Biochemist: The target is an ABM domain-containing protein from Hyphomonadaceae.

Target sequence: MTSTLSRFLALGAFAAFTATSCAQTESDTAIYMLNTLPISEQAIDDFLPVMQNNAQNSREEEGNITFEVFMNEDGSSTIYLFEEWESAEALEEHMETPHLQAVAAVVGDAFVEGQRETSLRLNRLTDDTPPAPVSTPGRNAKCSGHFRCEA

Starting minibinder: MPEEIVEEIKEKFGLSEDADISYDPERNVFILELKSSIISQEKLLRIISRFPAIKDYLRRRGFSRRAQRMRSARRLLQ

Modelled complex:
């Protein structure tokens, strides 16, 4: 009974001893995200400097491995964010930073009307099926992006 | 030799013409750099889908999790 590690597995303590043998859970803690932000053409010129500031400062966070900003080549103002964080804890710390809060303050009004960000968690590509120790990032998987999960 | 690993990655993972990989000896990191910050979602997904396999390869060669980074040509976004 590894102490409090079942604090919030949502899976219960069910598999605490099954396949667990060592630190493989630590090697799988990284979180990869691709966020798609449908920024309107009217807002993009004002939005980009705020996002660039967020990206620059995010790369300085201890837990950030990658933070890159892309724009769609189809002439739209759609932005993609590719992010890699060391752990769920690192991402939680990021959510409290002033540079992310600055984006959060403006991004909702910057979206194309009726649209919102979408998020793809790429670390689920390593598979969350039972053979691995269950350090599931499922909590963050319920949040489709940064700006919906500020709590 | 890191330079040999760069060439092995290019050959093994078939990086597209939109991306290149290099090694930064000062930071001991391999950098996957996209040649443009303007890209289709399809191309971006194709490139980043290789990330887990490349990181596994580097881990087997003894490099840490932080030894691989992606970077865009940020000047195109300024």
């Amino acid at each position: 009974m590894t102490s409090t590690l079942s604090r919030f597995l949502a899976l219960g303590a069910f598999a605490a001893f099954t396949a667990t043998s060592c630190a493989q859970t630590e090697s799988d803690t990284a979180i990869y995200m691709l966020n798609t932000l449908p920024i309107s053409e009217q807002a993009i010129d004002d939005f980009l400097p705020v996002m660039q500031n967020n990206a620059q400062n995010s790369r300085e966070e201890e837990g950030n491995i990658t933070f890159e900003v892309f724009m769609n080549e189809d002439g739209s103002s759609t932005i993609y964010l590719f992010e890699e964080w060391e752990s769920a804890e690192a991402l939680e710390e990021h959510m409290e930073t002033p540079h992310l809060q600055a984006v959060a303050a403006v991004v909702g009004d910057a979206f194309v009307e009726g649209q919102r960000e979408t998020s793809l968690r790429l670390n689920r590509l390593t598979d969350d099926t039972p053979p691995a120790p269950v350090s599931t990032p499922g909590r963050n998987a319920k949040c489709s992006g940064h700006f919906r999960c500020e709590a | 030799m890191p330079e040999e690993i760069v060439e092995e990655i290019k050959e093994k993972f078939g990086l597209s013409e939109d991306a290149d990989i290099s090694y930064d000896p000062e930071r001991n990191v391999f950098i996957l750099e996209l040649k443009s910050s303007i890209i289709s979602q399809e191309k971006l997904l194709r490139i980043i889908s290789r990330f887990p396999a490349i990181k596994d390869y580097l881990r087997r060669r003894g490099f840490s999790r932080r030894a691989q980074r992606m970077r865009s040509a940020r000047r195109l976004l300024q």

Structural biologist: Every structure and outcome here is computed; nothing has been measured.

Biochemist: Binder L44, in helix 2, rests against target F70 and Y80. Binder loop residue R65 touches target I65 and hydrogen-bonds to T29 and the backbone of E26 and E86. Is L44W with R65Y an upgrade?

Structural biologist: No, a large predicted downgrade, with no reliable placement on the target. Tryptophan may crowd the aromatic patch, or tyrosine may forfeit arginine's hydrogen bonds, but this design cannot separate the two.

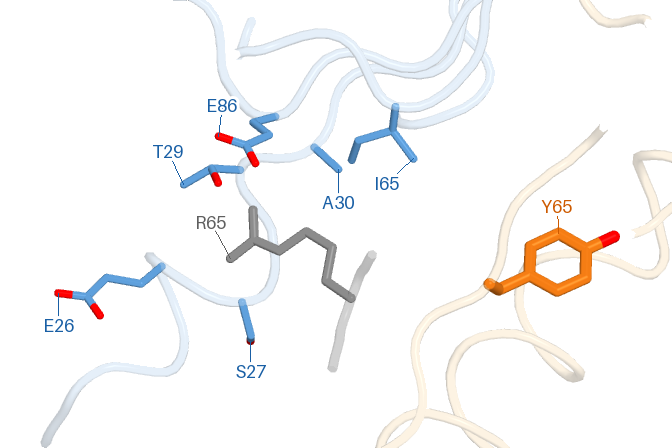
R65Y overlaid on the parent pose near target E26, T29, I65 and E86, with the old side chain gray, the new one orange and target residues blue. Here and below, any dashes link polar atoms that lie close in one sampled model; the text counts only contacts that most of the models share.

Biochemist: Binder R69, in strand 3, hydrogen-bonds to the backbone of target I65. If we make R69A, do we lose affinity?

Structural biologist: Yes, predicted affinity falls. Alanine makes no lasting contact, probably because its methyl group cannot replace that bond. Gains elsewhere, including a salt bridge from binder R65 to target E86, do not compensate.

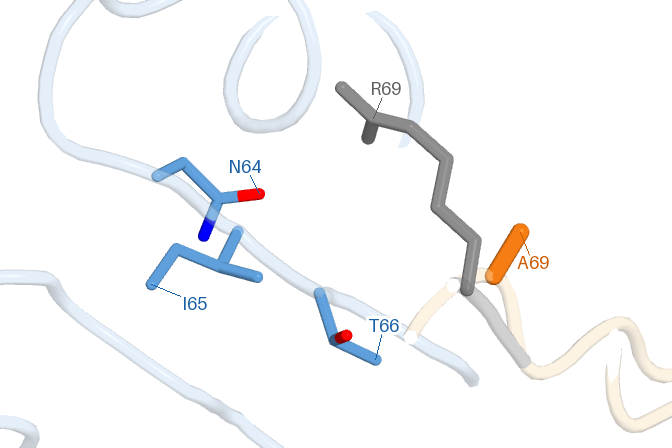
R69A beside target N64, I65 and T66.

Biochemist: Does R69F, putting a ring in place of that same hydrogen-bond donor, reduce binding?

Structural biologist: Yes, it greatly reduces predicted binding, and the docking becomes uncertain. Neither replacement side chain can donate the bond, and the rigid ring may also be harder to accommodate.

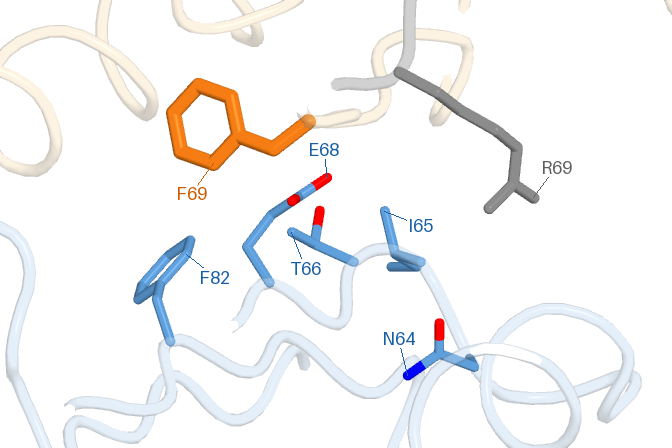
R69F among target I65, T66, E68 and F82.

Biochemist: Binder F51, in helix 2, lies against target Y32 and F82. Suppose F51N were present. Would this be a poorer binder?

Structural biologist: Yes, a far poorer one in the prediction, with no dependable binding mode. A small polar amide is probably a poor substitute for a ring against these aromatic residues.

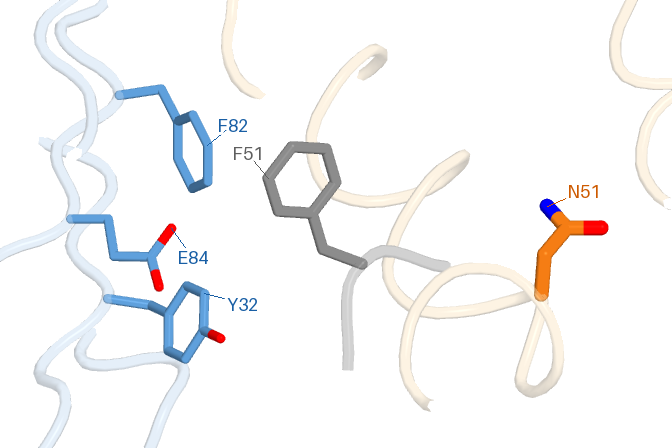
F51N overlaid on the parent pose near target Y32, F82 and E84.

Biochemist: In the binder's loops, S37 shares a backbone hydrogen bond with target M71, and R74 sits near the similarly charged target R59. Does S37L with R74G raise, lower or preserve binding?

Structural biologist: It lowers predicted binding sharply, leaving no convincing complex. Removing a repulsion should help, and leucine can still make backbone bonds, so the old contacts don't explain this. Neither edit can be singled out.

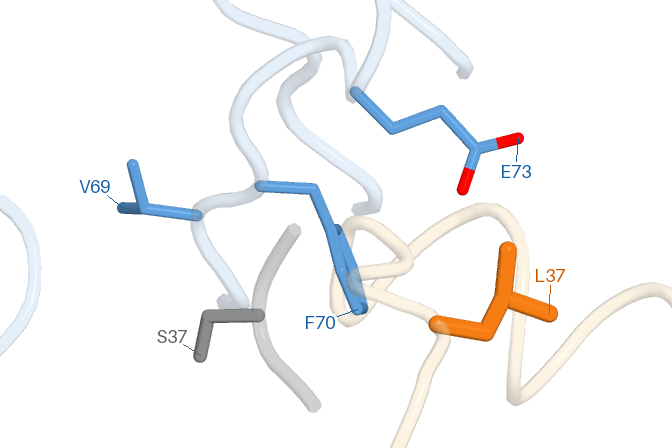
S37L overlaid on the parent pose near target V69, F70 and E73.

Biochemist: Back to binder L44, against target F70 and Y80. Is the L44P design stronger or weaker than the parent sequence?

Structural biologist: It is predicted to be much weaker, and its position is unresolved. Proline likely disrupts helix 2 while also removing leucine's hydrophobic reach.

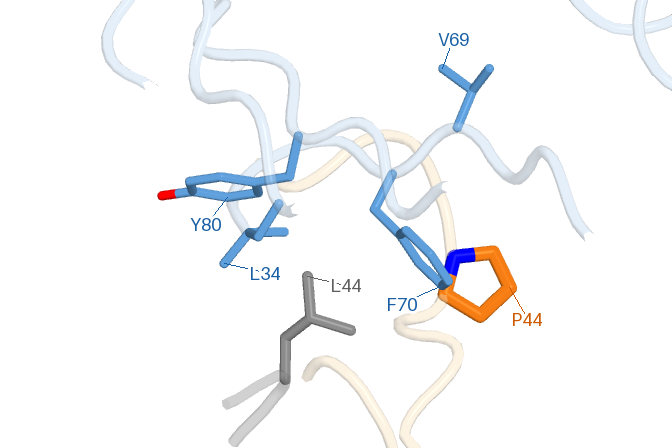
L44P overlaid on the parent pose near target L34, F70 and Y80.

Biochemist: Binder loop residue R66 forms a salt bridge with target E86 and a hydrogen bond to the N64 backbone. Is R66V an upgrade?

Structural biologist: No, a steep computed downgrade, without a trustworthy pose. Valine is short and uncharged, so it presumably supplies neither interaction.

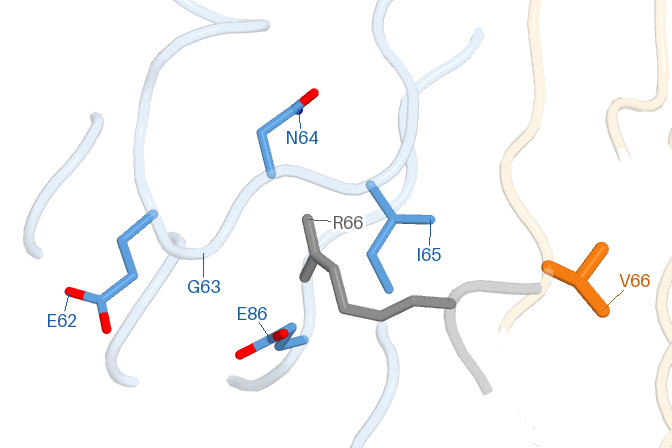
R66V overlaid on the parent pose near target N64, I65 and E86.

Biochemist: Binder loop residue I39 touches target F70 and pairs its backbone with those of M71 and E73. If we make I39P, do we lose affinity?

Structural biologist: Yes, expected affinity drops a long way, and no clear arrangement emerges. Proline lacks the backbone amide hydrogen and restricts the chain, which probably breaks that pairing.

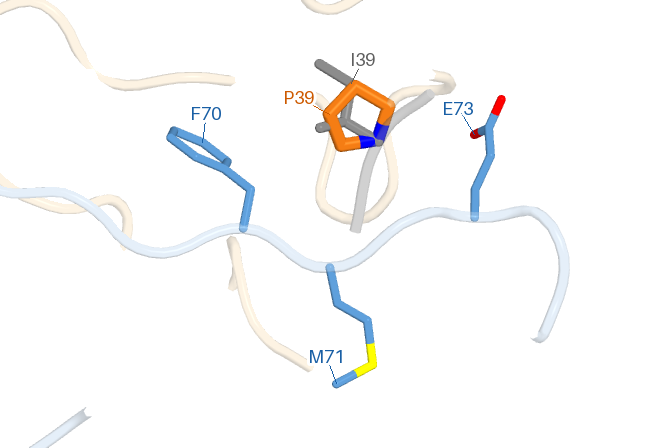
I39P overlaid on the parent pose near target F70, M71 and E73.

Biochemist: Binder Q41, in helix 2, leans on target Y80. Does Q41E reduce binding?

Structural biologist: No, it increases predicted binding, so Q41E enters the parent sequence. The similarly sized glutamate keeps the Y80 contact. Elsewhere, binder R66 gains packing against target I65 and E86, although binder R75 approaches the positive target R59. The local contacts don't reveal why the added charge helps.

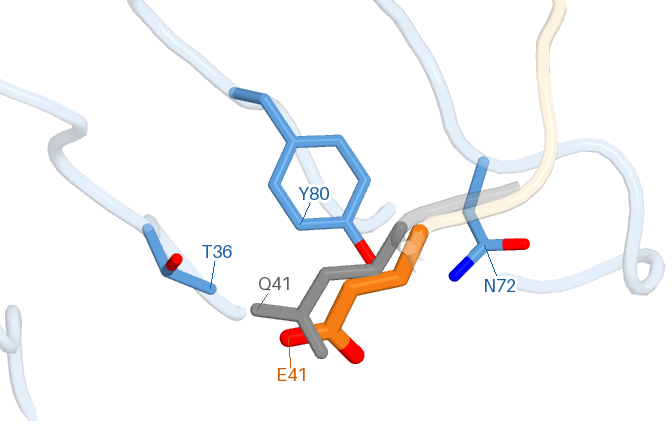
Q41E beside target T36, N72 and Y80.

Biochemist: Binder R66 now touches target I65, bridges to E86 and hydrogen-bonds to the backbone of E62 and N64. Suppose we add R66E. Would the binder be poorer?

Structural biologist: Yes, far poorer as modelled. The binder shifts, its E66 sits near target E86, and its L77 loses contact with target Q52. Turning an attraction into a repulsion is the likely cause.

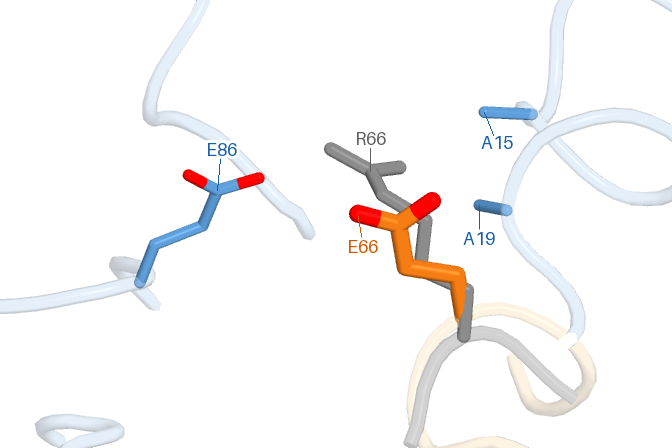
R66E near target A15, A19 and E86, with the old binder overlaid on the new pose.

Biochemist: Binder P52, in helix 2, contacts target Y32. Does P52F raise, lower or preserve binding?

Structural biologist: It raises predicted binding and joins Q41E in the parent sequence. The ring keeps target Y32 and reaches F82, L122, R124, H146 and F147. Binder L45 and I48 also meet target F147, and binder S49 bonds to the H146 backbone, though binder I48 and F51 lose target L122 and Y32, respectively. Phenylalanine probably fills a largely hydrophobic hollow, and removing proline may ease the helix.

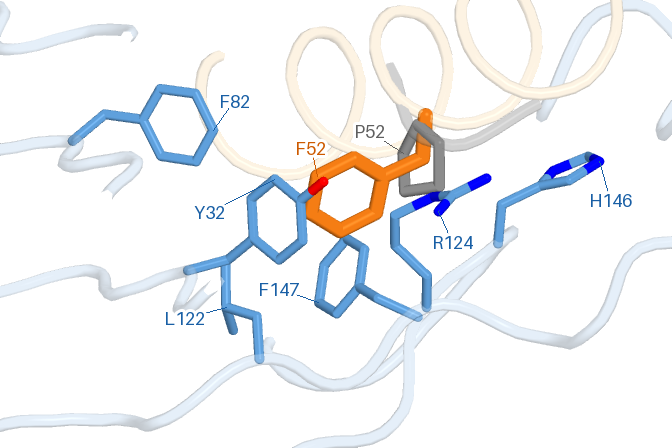
P52F among target Y32, F82, L122, R124, H146 and F147, with the old binder overlaid on the new pose.

Biochemist: Binder R66 still touches target I65, bonds to the N64 backbone and bridges to E86. Which describes the R66F design, stronger or weaker than the parent sequence?

Structural biologist: Much weaker, by prediction, with no settled placement. Valine, glutamate and phenylalanine all fare badly here, suggesting that arginine's charge and hydrogen bonding matter more than bulk.

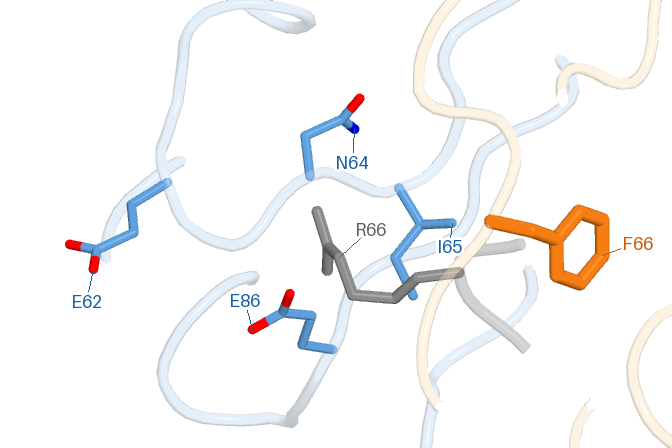
R66F beside target E62, N64, I65 and E86.

Biochemist: Binder I39 contacts target F70 and the backbone of M71 and E73, while its loop neighbour S40 touches E73. Is I39L with S40T an upgrade?

Structural biologist: No, a large predicted downgrade. Those contacts survive, and T40 even adds a backbone hydrogen bond to target E73, so the local picture doesn't explain it. Farther away, binder L45 and S49 lose target F147, and S49 loses its bond to the H146 backbone. Altered loop shape may disturb helix 2, through either edit or both.

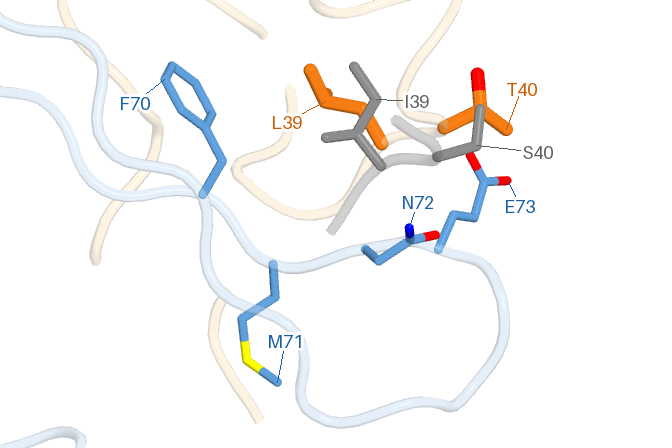
I39L and S40T alongside target F70, M71, N72 and E73.

Biochemist: If we make L44A, shortening the binder side chain that meets target F70 and Y80, do we lose affinity?

Structural biologist: Yes, computed affinity falls heavily, and the pose is unreliable. Alanine suits helices, so this points to leucine's packing being important in itself.

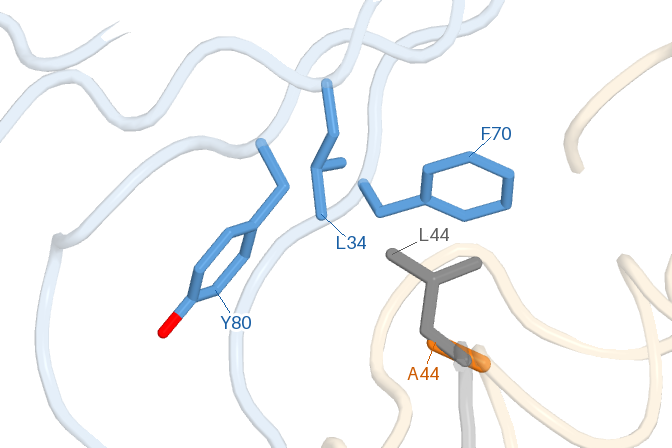
L44A near target L34, F70 and Y80.

Biochemist: Binder R46, in helix 2, only grazes target S135. Does R46E reduce binding?

Structural biologist: No, predicted binding holds about level, and the parent sequence keeps R46. Glutamate finds no steady partner, while binder R65 gains a salt bridge to target E26. Position 46 probably tolerates charge reversal because it is peripheral.

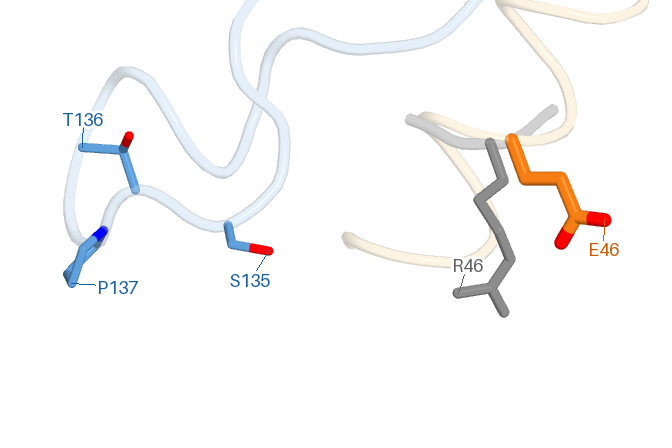
R46E near target S135, T136 and P137.

Biochemist: Suppose I39E were present, where the binder lies against target F70 and pairs with the M71 and E73 backbone. Would it be a poorer binder?

Structural biologist: Yes, it is expected to be far poorer, with no well-defined complex. A carboxylate likely suits neither the F70 ring nor the acidic E73 nearby.

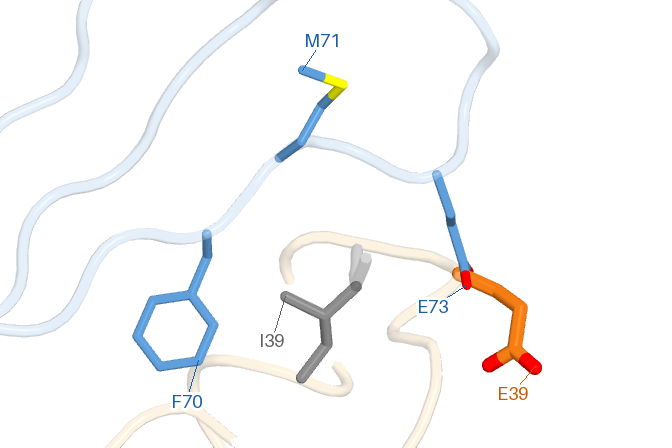
I39E overlaid on the parent pose near target F70, M71 and E73.

Biochemist: In helix 2, binder E41 touches target Y80 and now forms a salt bridge with K142, while binder I48 nestles against target L34, F82 and F147. Is the design with E41L and I48W stronger or weaker?

Structural biologist: Far weaker in the prediction, and it cannot be placed with confidence. Leucine cannot make the salt bridge, and tryptophan may overfill its site, but their shares are unknown.

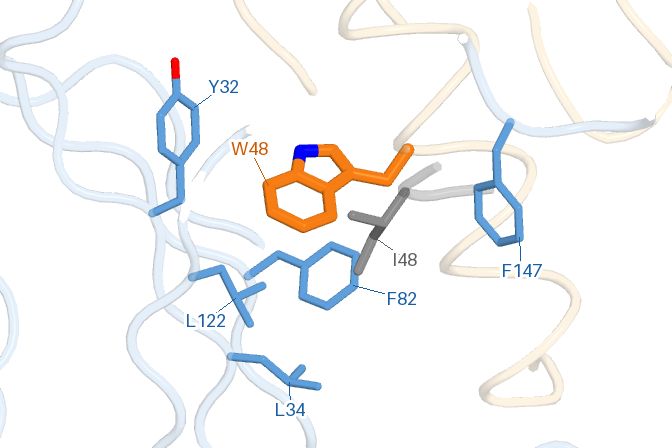
I48W among target Y32, L34, F82, L122 and F147.

Biochemist: Binder F51 now rests on target F82, and binder Q68, in strand 3, just brushes target I65 and E84. Is F51Y with Q68F a stronger binder than the parent sequence, or a weaker one?

Structural biologist: A stronger one, as predicted, and both edits are kept. Y51 retains F82 and adds packing and a hydrogen bond with target E84, while F68 remains in only glancing contact. Some polar contacts go, including those from binder R65 to target E86 and binder R66 to the N64 backbone. The tyrosine hydroxyl is a plausible contributor, but no design isolates either edit.

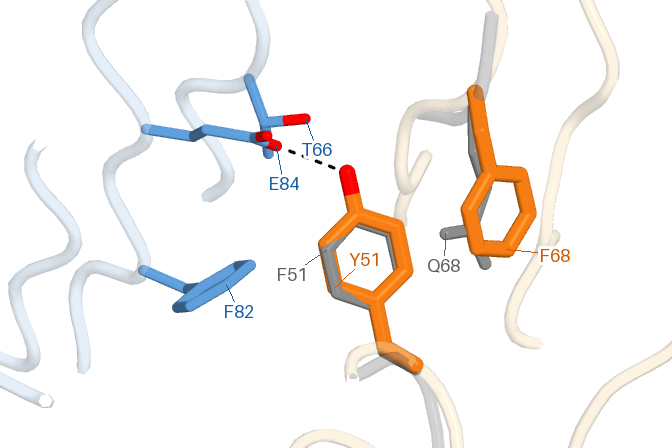
F51Y and Q68F near target T66, F82 and E84.

Biochemist: Which design is best overall?

Structural biologist: The one carrying Q41E, F51Y, P52F and Q68F. It is predicted to be far better than the start, with a confidently modelled interface.

Final sequence: MPEEIVEEIKEKFGLSEDADISYDPERNVFILELKSSIISEEKLLRIISRYFAIKDYLRRRGFSRRAFRMRSARRLLQ

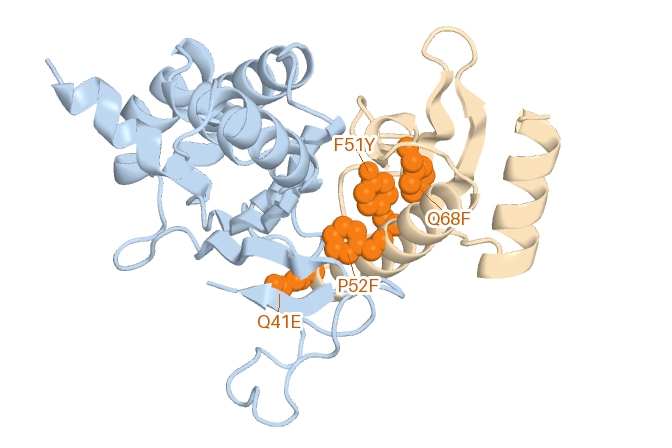
The final complex, with the target pale blue, the binder pale orange and side chains that differ from the start as orange spheres.

Biochemist: What does this target want from a binder?

Structural biologist: The predictions favor a hydrophobic face on helix 2: leucine at binder position 44 against target F70 and Y80, isoleucine at 48 against L34, F82 and F147, and aromatic rings at 51 and 52 around F82, with phenylalanine at 52 extending to H146 and F147.

Around that face, they favor matched polar partners: binder E41 near target Y80 and K142, binder R66 at target E86, binder R69 beside target I65, and possibly a hydroxyl at binder position 51 for target E84. The binder loop from 37 to 40 is best left as it is, with I39 on target F70 and its backbone paired to M71 and E73.

They disfavor proline at binder positions 39 or 44, acid at 39 or 66, shrinking 44 or 51, and nonpolar replacements for R66 or R69. Tryptophan at 44 or 48 and conservative changes at 39 and 40 also look risky, though that evidence comes only from paired edits.